# Substitutions in a nanobody designed against a DUF4878 protein

The target is a DUF4878 domain-containing protein from Bacillales. Its site consists of β-strands and neighboring loops that carry a mixture of aliphatic, small polar and charged side chains.

Target sequence: MKRLVTVLLGTIWLAGCGSSGPAVEELDRVPREVEEAIETEHSLQMIDNGTASYLVFRTYLSVKPEFETRGSTLIIDLKEAPPKSDQIKTHVYKVETDWKLDTIETRINGEPAPFAVITSI

Starting nanobody: DVQLVESGGGLVNPGGSLRLSCAASGRTFRIYSMGWFRQAPGKEREFVVAIFRSGRTKDAVSLEGRFTISRDNAKNTVYLQINSLRPEDTAVYYCASLEIRFVPPELDESNFNYWGQGTLVTVSS

The two are predicted to dock like this:
């Protein structure tokens, strides 16, 4: 009974966390203005349209993003994994945070990876 | 889209202080961060200090805390207070702004969207 209650409380608190923390959501449909700003010669790009930030990662592999906060920094680690595609994939993530976060650090497979380009549209 | 105008440069004695201003106009609601860079004669432009929308600041470690940035959002103006001026602080000082919500951990000039014309600070030797 206590083990079940502990698991349920943990689950309940995780569900409540979705209301206030940062969110990194992969988009199936990319806004046209964001899509038009993607520079396909770069593997890692940030696009900001004034209301949201979009992280663009191009790779042949599948990607599982992991993220955490440290102080005012959002750390996003892009974990590549099989299967490998015959064609390069363009992964687009919408990044949402509260106003207290002002810095983003990106990593690929745990290693720091700076943006090749940062675009304001 | 955004215009930045620096002022307050001039000739100053060693050990003196100077306050630079940078007034922003245009689409200022899109400015998230502002910063100062400088370029000494014969050198590359280097980062001095920035202030983020959150109010947090970041300065170049080599400047020993002599440079303080502040921001007046009501006036769309950022200030650079320079204390204990030295001859090696002689440079053209540039104001710059960022329209993106997030900044990378290490800022350099390629991160900034808009730039002022610069204001010359000369410290007599």
């Amino acid at each position: 009974m206590k083990r079940l209650v502990t698991v349920l409380l943990g689950t309940i608190w995780l569900a409540g966390c979705g209301s206030s923390g940062p969110a990194v959501e992969e988009l199936d449909r990319v806004p046209r203005e964001v899509e038009e700003a993607i520079e396909t010669e770069h593997s890692l790009q940030m696009i900001d349209n004034g209301t949201a930030s979009y992280l663009v990662f191009r790779t042949y592999l599948s990607v599982k993003p992991e993220f955490e906060t440290r102080g005012s920094t959002l750390i996003i680690d892009l974990k590549e994994a099989p299967p490998k595609s015959d064609q390069i994939k363009t992964h687009v993530y919408k990044v949402e945070t509260d106003w207290k976060l002002d810095t983003i650090e990106t990593r690929i497979n745990g290693e720091p990876a700076p943006f090749a380009v940062i675009t304001s549209i | 889209d955004v215009q930045l105008v620096e002022s307050g440069g001039g000739l100053v004695n060693p050990g003196g202080s100077l306050r630079l201003s940078c007034a922003a106009s245009g689409r200022t609601f899109r400015i998230y961060s502002m910063g100062w860079f400088r370029q000494a004669p014969g050198k590359e432009r280097e980062f001095v200090v920035a202030i983020f929308r959150s109010g947090r600041t970041k300065d170049a470690v080599s400047l020993e805390g002599r440079f303080t940035i502040s921001r007046d959002n009501a006036k769309n103006t950022v200030y650079l207070q320079i204390n204990s001026l030295r001859p090696e602080d002689t440079a053209v000082y540039y104001c710059a702004s960022l329209e993106i919500r997030f900044v990378p951990p290490e800022l350099d000039e390629s991160n900034f969207n808009y730039w002022g014309q610069g204001t010359l600070v000369t410290v007599s030797s």

All structures and binding outcomes here come from computational prediction, and none has been measured. Residues are numbered sequentially along each chain, not by an antibody scheme. Each variant is made from, and compared with, the best design so far, called the incumbent.

## R101L

Binder R101, in CDR3, lies against target D48 and T51. Its backbone hydrogen-bonds to D48, and it also bonds to the backbone of T51. The computed result for R101L is much weaker binding.

The variant cannot be placed reliably on the target. Leucine probably suits this polar, acidic patch poorly because it lacks arginine's charge and side-chain hydrogen-bond donors. R101 stays.

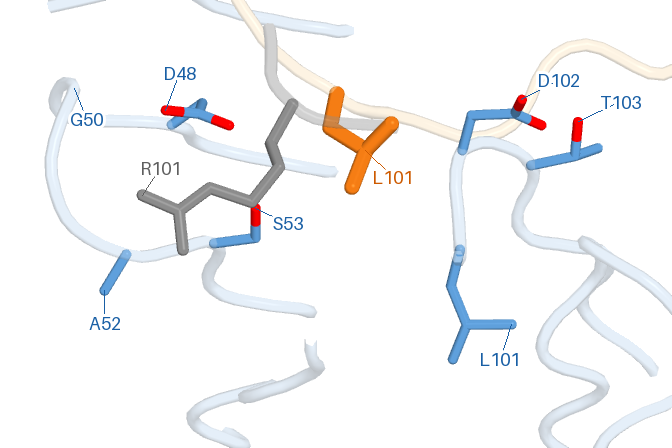
R101L overlaid on the incumbent's pose, with the old side chain gray, the new one orange and target residues, including D48, G50 and S53, blue. In every panel, a dashed line is a polar contact in that particular model; the discussion ignores those that don't recur across predictions.

## F102T

Binder F102, in CDR3, nestles among target S53, V95, T97 and L101 through I104. With F102T introduced, predicted affinity falls sharply.

No dependable model of the complex emerges. A side chain that is both short and polar may be unable to fill the space the ring leaves, and the substitution is dropped.

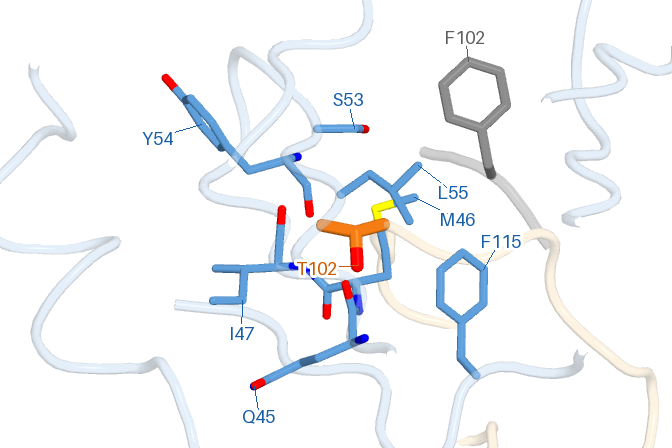
F102T overlaid on the incumbent's pose, near target M46, S53 and L55.

## V103P

Binder V103, in CDR3, forms main-chain hydrogen bonds with the backbone of target D102 and I104 and touches target T103. Proline here is predicted to hurt binding severely.

The binding mode is uncertain, but chemistry suggests a cause: proline has no amide hydrogen to donate and restricts the backbone, which would disrupt this strand-like pairing. V103 is retained.

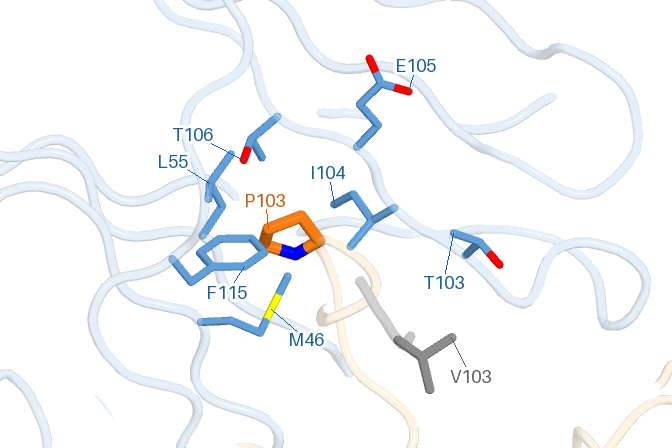
V103P overlaid on the incumbent's pose, near target T103, I104 and E105.

## F102Q

Glutamine replaces the binder's F102 ring, which spans target S53, V95, T97 and L101 through I104. Computed binding for F102Q is essentially unaltered.

Q102 gives up target S53 and V95, still rests against T97, D102, T103 and I104, and hydrogen-bonds to T97 and the L101 backbone. Among nearby shifts, binder R101 gains a bond to the target T97 backbone, while binder R56 loses its bond to target T103. New polar contacts plausibly offset the lost packing. The starting design remains the incumbent.

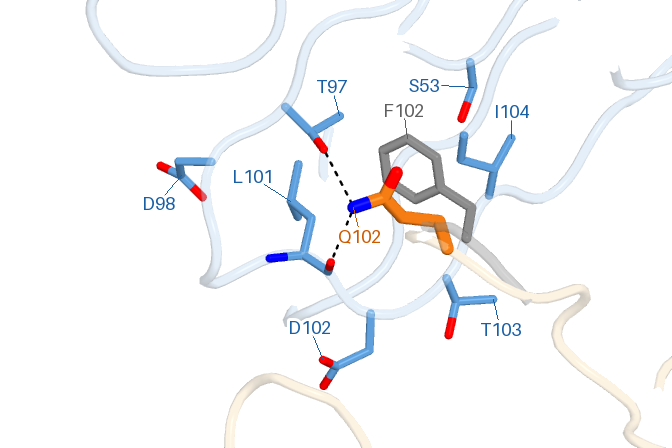
F102Q with target S53, T97 and L101 through I104.

## I100T

Binder I100, in CDR3, sits against target D48, I118 and S120. With threonine in its place, modelled affinity falls.

The new contacts cannot be assigned with confidence. Threonine keeps the β-branch but is smaller and more polar, so it probably covers target I118 less well. I100 stays.

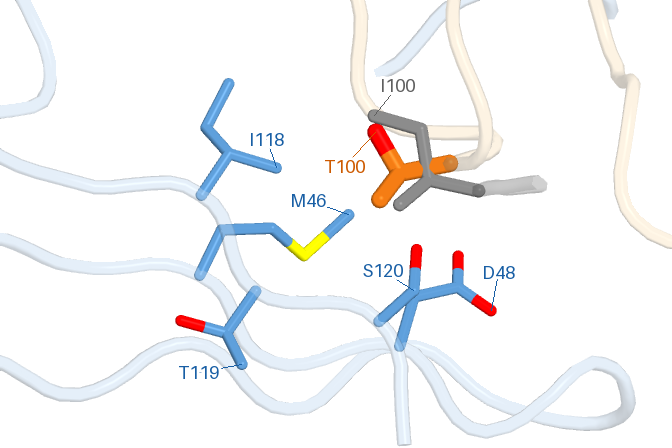
I100T with target D48, I118 and S120.

## V103I

This substitution adds a carbon to binder V103, which touches target T103 and pairs with the backbone on either side of it. The change is expected to hurt binding.

The model settles on no trustworthy arrangement. Isoleucine can make the same backbone bonds as valine, so its extra bulk is the likelier problem. It is not carried forward.

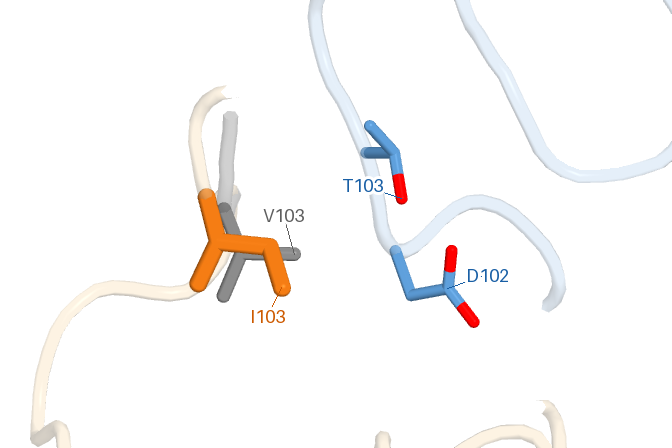
V103I with target D102 and T103.

## F102A

Alanine removes the binder's F102 ring from its place among target S53, V95, T97 and L101 through I104. The calculation for F102A gives weaker binding.

No reliable pose is obtained. A methyl group presumably reaches too little of this surface and offers no hydrogen bond in exchange. The incumbent is unchanged.

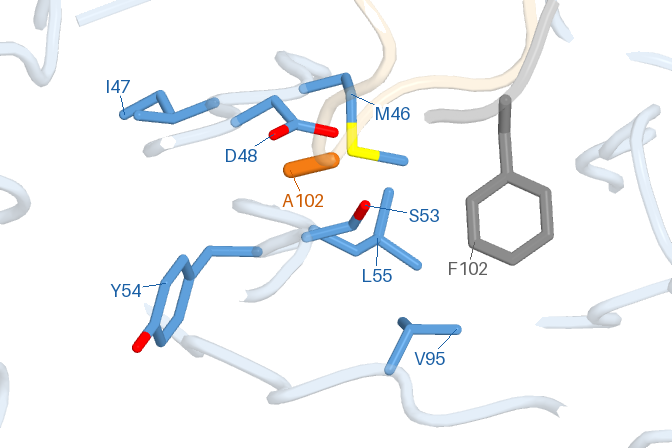
F102A overlaid on the incumbent's pose, near target D48, S53 and V95.

## R56K

Binder R56, in CDR2, forms a salt bridge with target D102 and hydrogen-bonds to target S72 and T103. With R56K introduced, predicted affinity declines.

The variant's placement is unresolved. Because lysine preserves the charge, the result suggests that the broad guanidinium group and its hydrogen-bonding geometry matter too. R56 is kept.

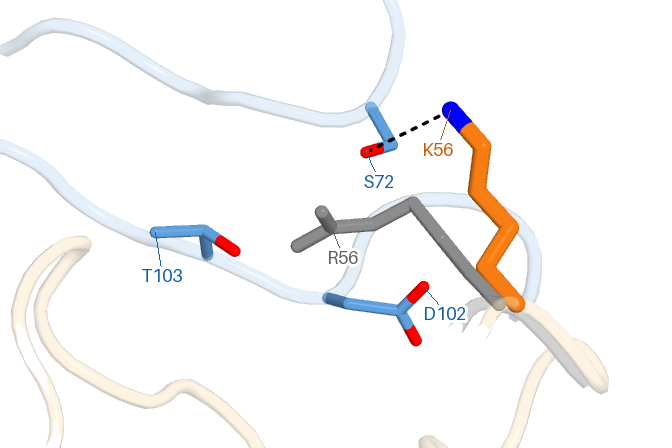
R56K with target S72, D102 and T103.

## P104D

Binder P104, in CDR3, rests on target I118. Aspartate at this position is predicted to impair binding.

The complex is too uncertain for its contacts to be read. Losing the proline ring may both loosen the loop and deprive target I118 of a nonpolar partner. P104 stays.

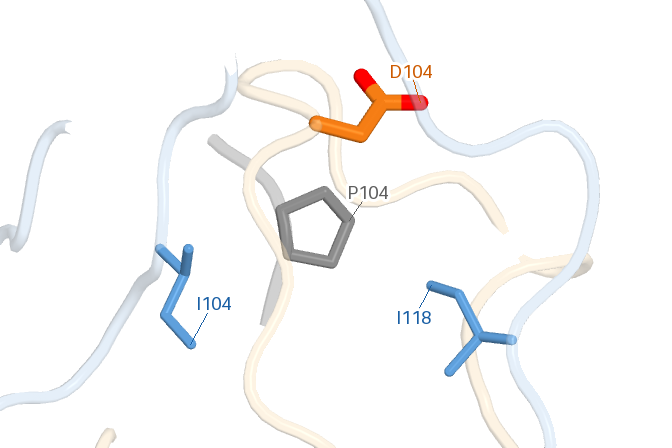
P104D with target I104 and I118.

## F102I

Isoleucine replaces binder F102, whose aromatic ring contacts target S53, V95, T97 and L101 through I104. Computed binding for F102I is tighter.

I102 has a smaller footprint, touching target D102 and I104, and binder V103 loses its contact with target T103. The contacts alone therefore do not explain the gain. A medium-sized aliphatic group may reach the surface while fitting more easily than the ring. The F102I variant becomes the incumbent.

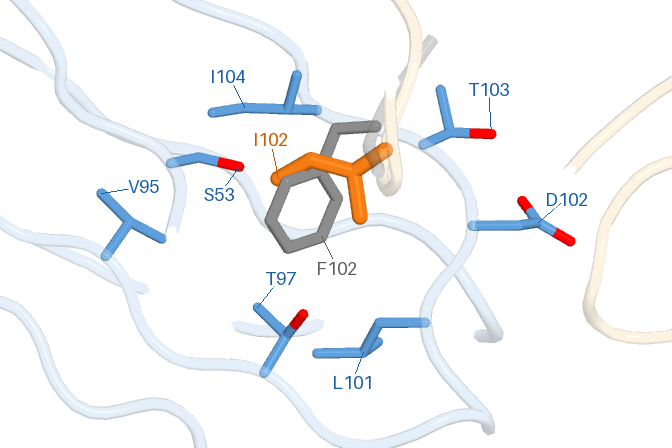
F102I with target S53, V95, T97 and L101 through I104.

## F29S

Binder F29, in CDR1, makes no persistent contact with the target. Changing it to serine is predicted to help binding.

S29 makes no lasting contact either, but other binder residues shift. R30 now meets target G50, F52 meets target T103, and R56 trades its hydrogen bond to target S72 for packing. Binder R53 loses a bond to the target L101 backbone, and binder S54 no longer packs against target D102. Any benefit appears indirect, perhaps through the conformation of CDR1. F29S joins F102I in the incumbent.

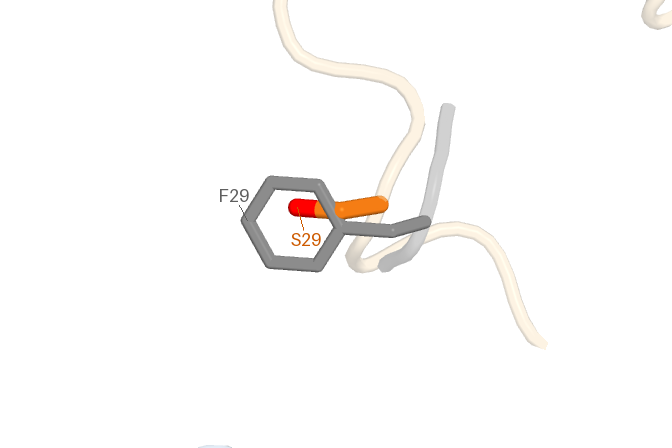
F29S, with no target residue close enough to be drawn.

## I102D

In the current incumbent, binder I102 lies against target T97, D102, T103 and I104. With aspartate introduced here, expected affinity drops steeply.

No credible docking results. Aspartate is short and polar, and its charge would probably be costly to bury beside target I104 and the acidic D102. Isoleucine is retained.

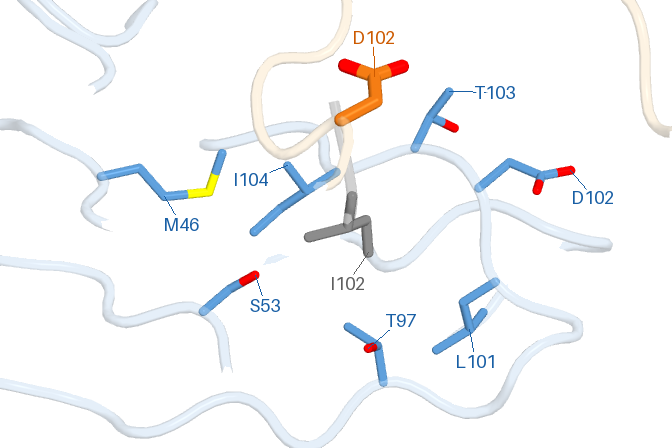
I102D overlaid on the incumbent's pose, near target T97, D102 and I104.

## N111L

Binder N111, in CDR3, only grazes target I118. The computed effect of N111L is tighter binding.

L111 packs against target I118, alongside binder I100 and P104, although binder I102 loses contact with target D102. Exchanging an amide for a hydrocarbon likely extends the hydrophobic cluster around I118. N111L is carried forward with F29S and F102I.

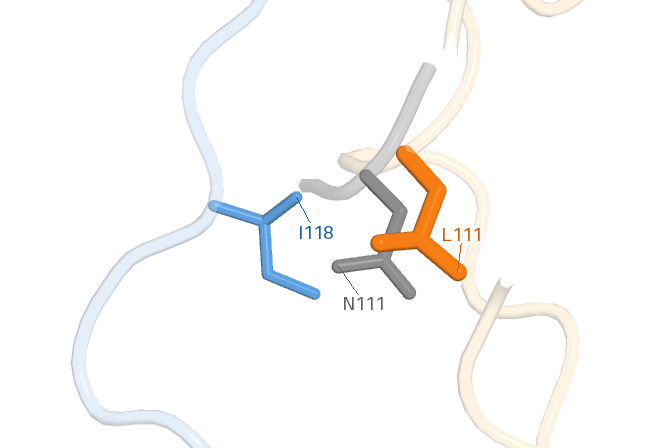
N111L with target I118.

## V103T

Binder V103 now engages the target through its backbone bonds to D102 and I104. With V103T introduced, predicted affinity holds about steady.

Threonine keeps those bonds, probably because it closely matches valine in size and shape. In CDR2, R53 regains its bond to the target L101 backbone and S54 its packing against target D102, while R56 bonds to target S72 instead of the K100 backbone. With no clear gain, the incumbent keeps valine.

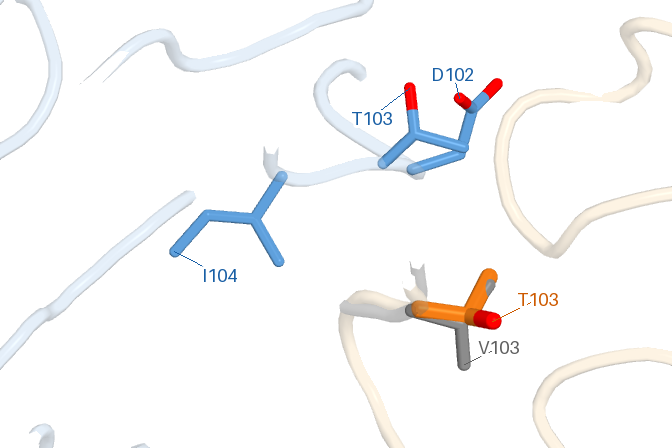
V103T with target D102, T103 and I104.

## P104Q

Glutamine replaces binder P104, whose ring lies on target I118. This substitution is predicted to hurt binding greatly.

Q104 contacts target P114 and F115 in place of I118. More distant packing also disappears: binder R30 with target G50, binder S54 with target W99, and binder R101 with target D48. Together with P104D, this suggests that proline supplies both a nonpolar contact and a loop shape that the wider interface depends on. P104 is kept.

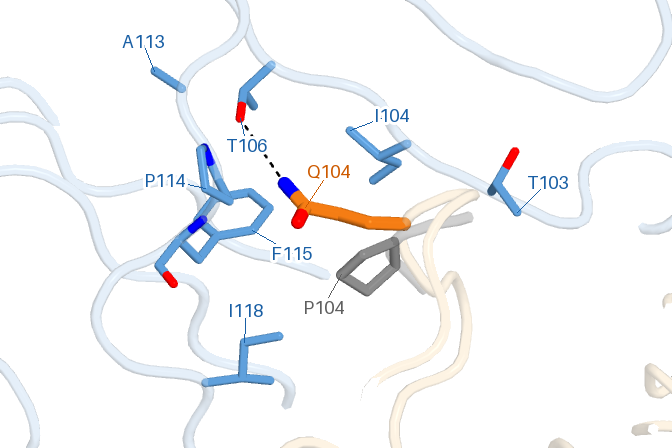
P104Q with target P114, F115 and I118.

## The resulting design

The best design overall carries F29S, F102I and N111L. It is predicted to bind much more strongly than the starting nanobody, and its interface is modelled with moderate confidence.

Final sequence: DVQLVESGGGLVNPGGSLRLSCAASGRTSRIYSMGWFRQAPGKEREFVVAIFRSGRTKDAVSLEGRFTISRDNAKNTVYLQINSLRPEDTAVYYCASLEIRIVPPELDESLFNYWGQGTLVTVSS

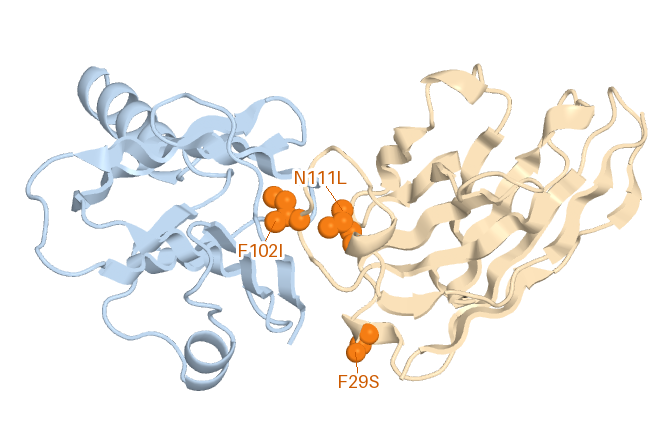
The final complex, with the target pale blue, the binder pale orange and the side chains changed by F29S, F102I and N111L as orange spheres.

## What the target wants from a binder

The predictions favor a CDR3 that pairs its backbone with target D102 and I104. Binder position 103 makes that pairing and suits a compact residue with a free amide hydrogen, valine or threonine, rather than proline or the bulkier isoleucine. At binder position 102, isoleucine does best, phenylalanine and glutamine are workable, and short side chains fare badly, especially polar threonine and charged aspartate.

Around target I118, the models prefer nonpolar cover from binder I100, P104 and L111, and the polar alternatives tried at these positions all do worse. Near target D48 and D102, they favor arginine at binder positions 101 and 56 respectively, where leucine at the former and even lysine at the latter weaken predicted binding. Outside the contact surface, serine is preferred to phenylalanine at binder position 29, for reasons the contacts leave open.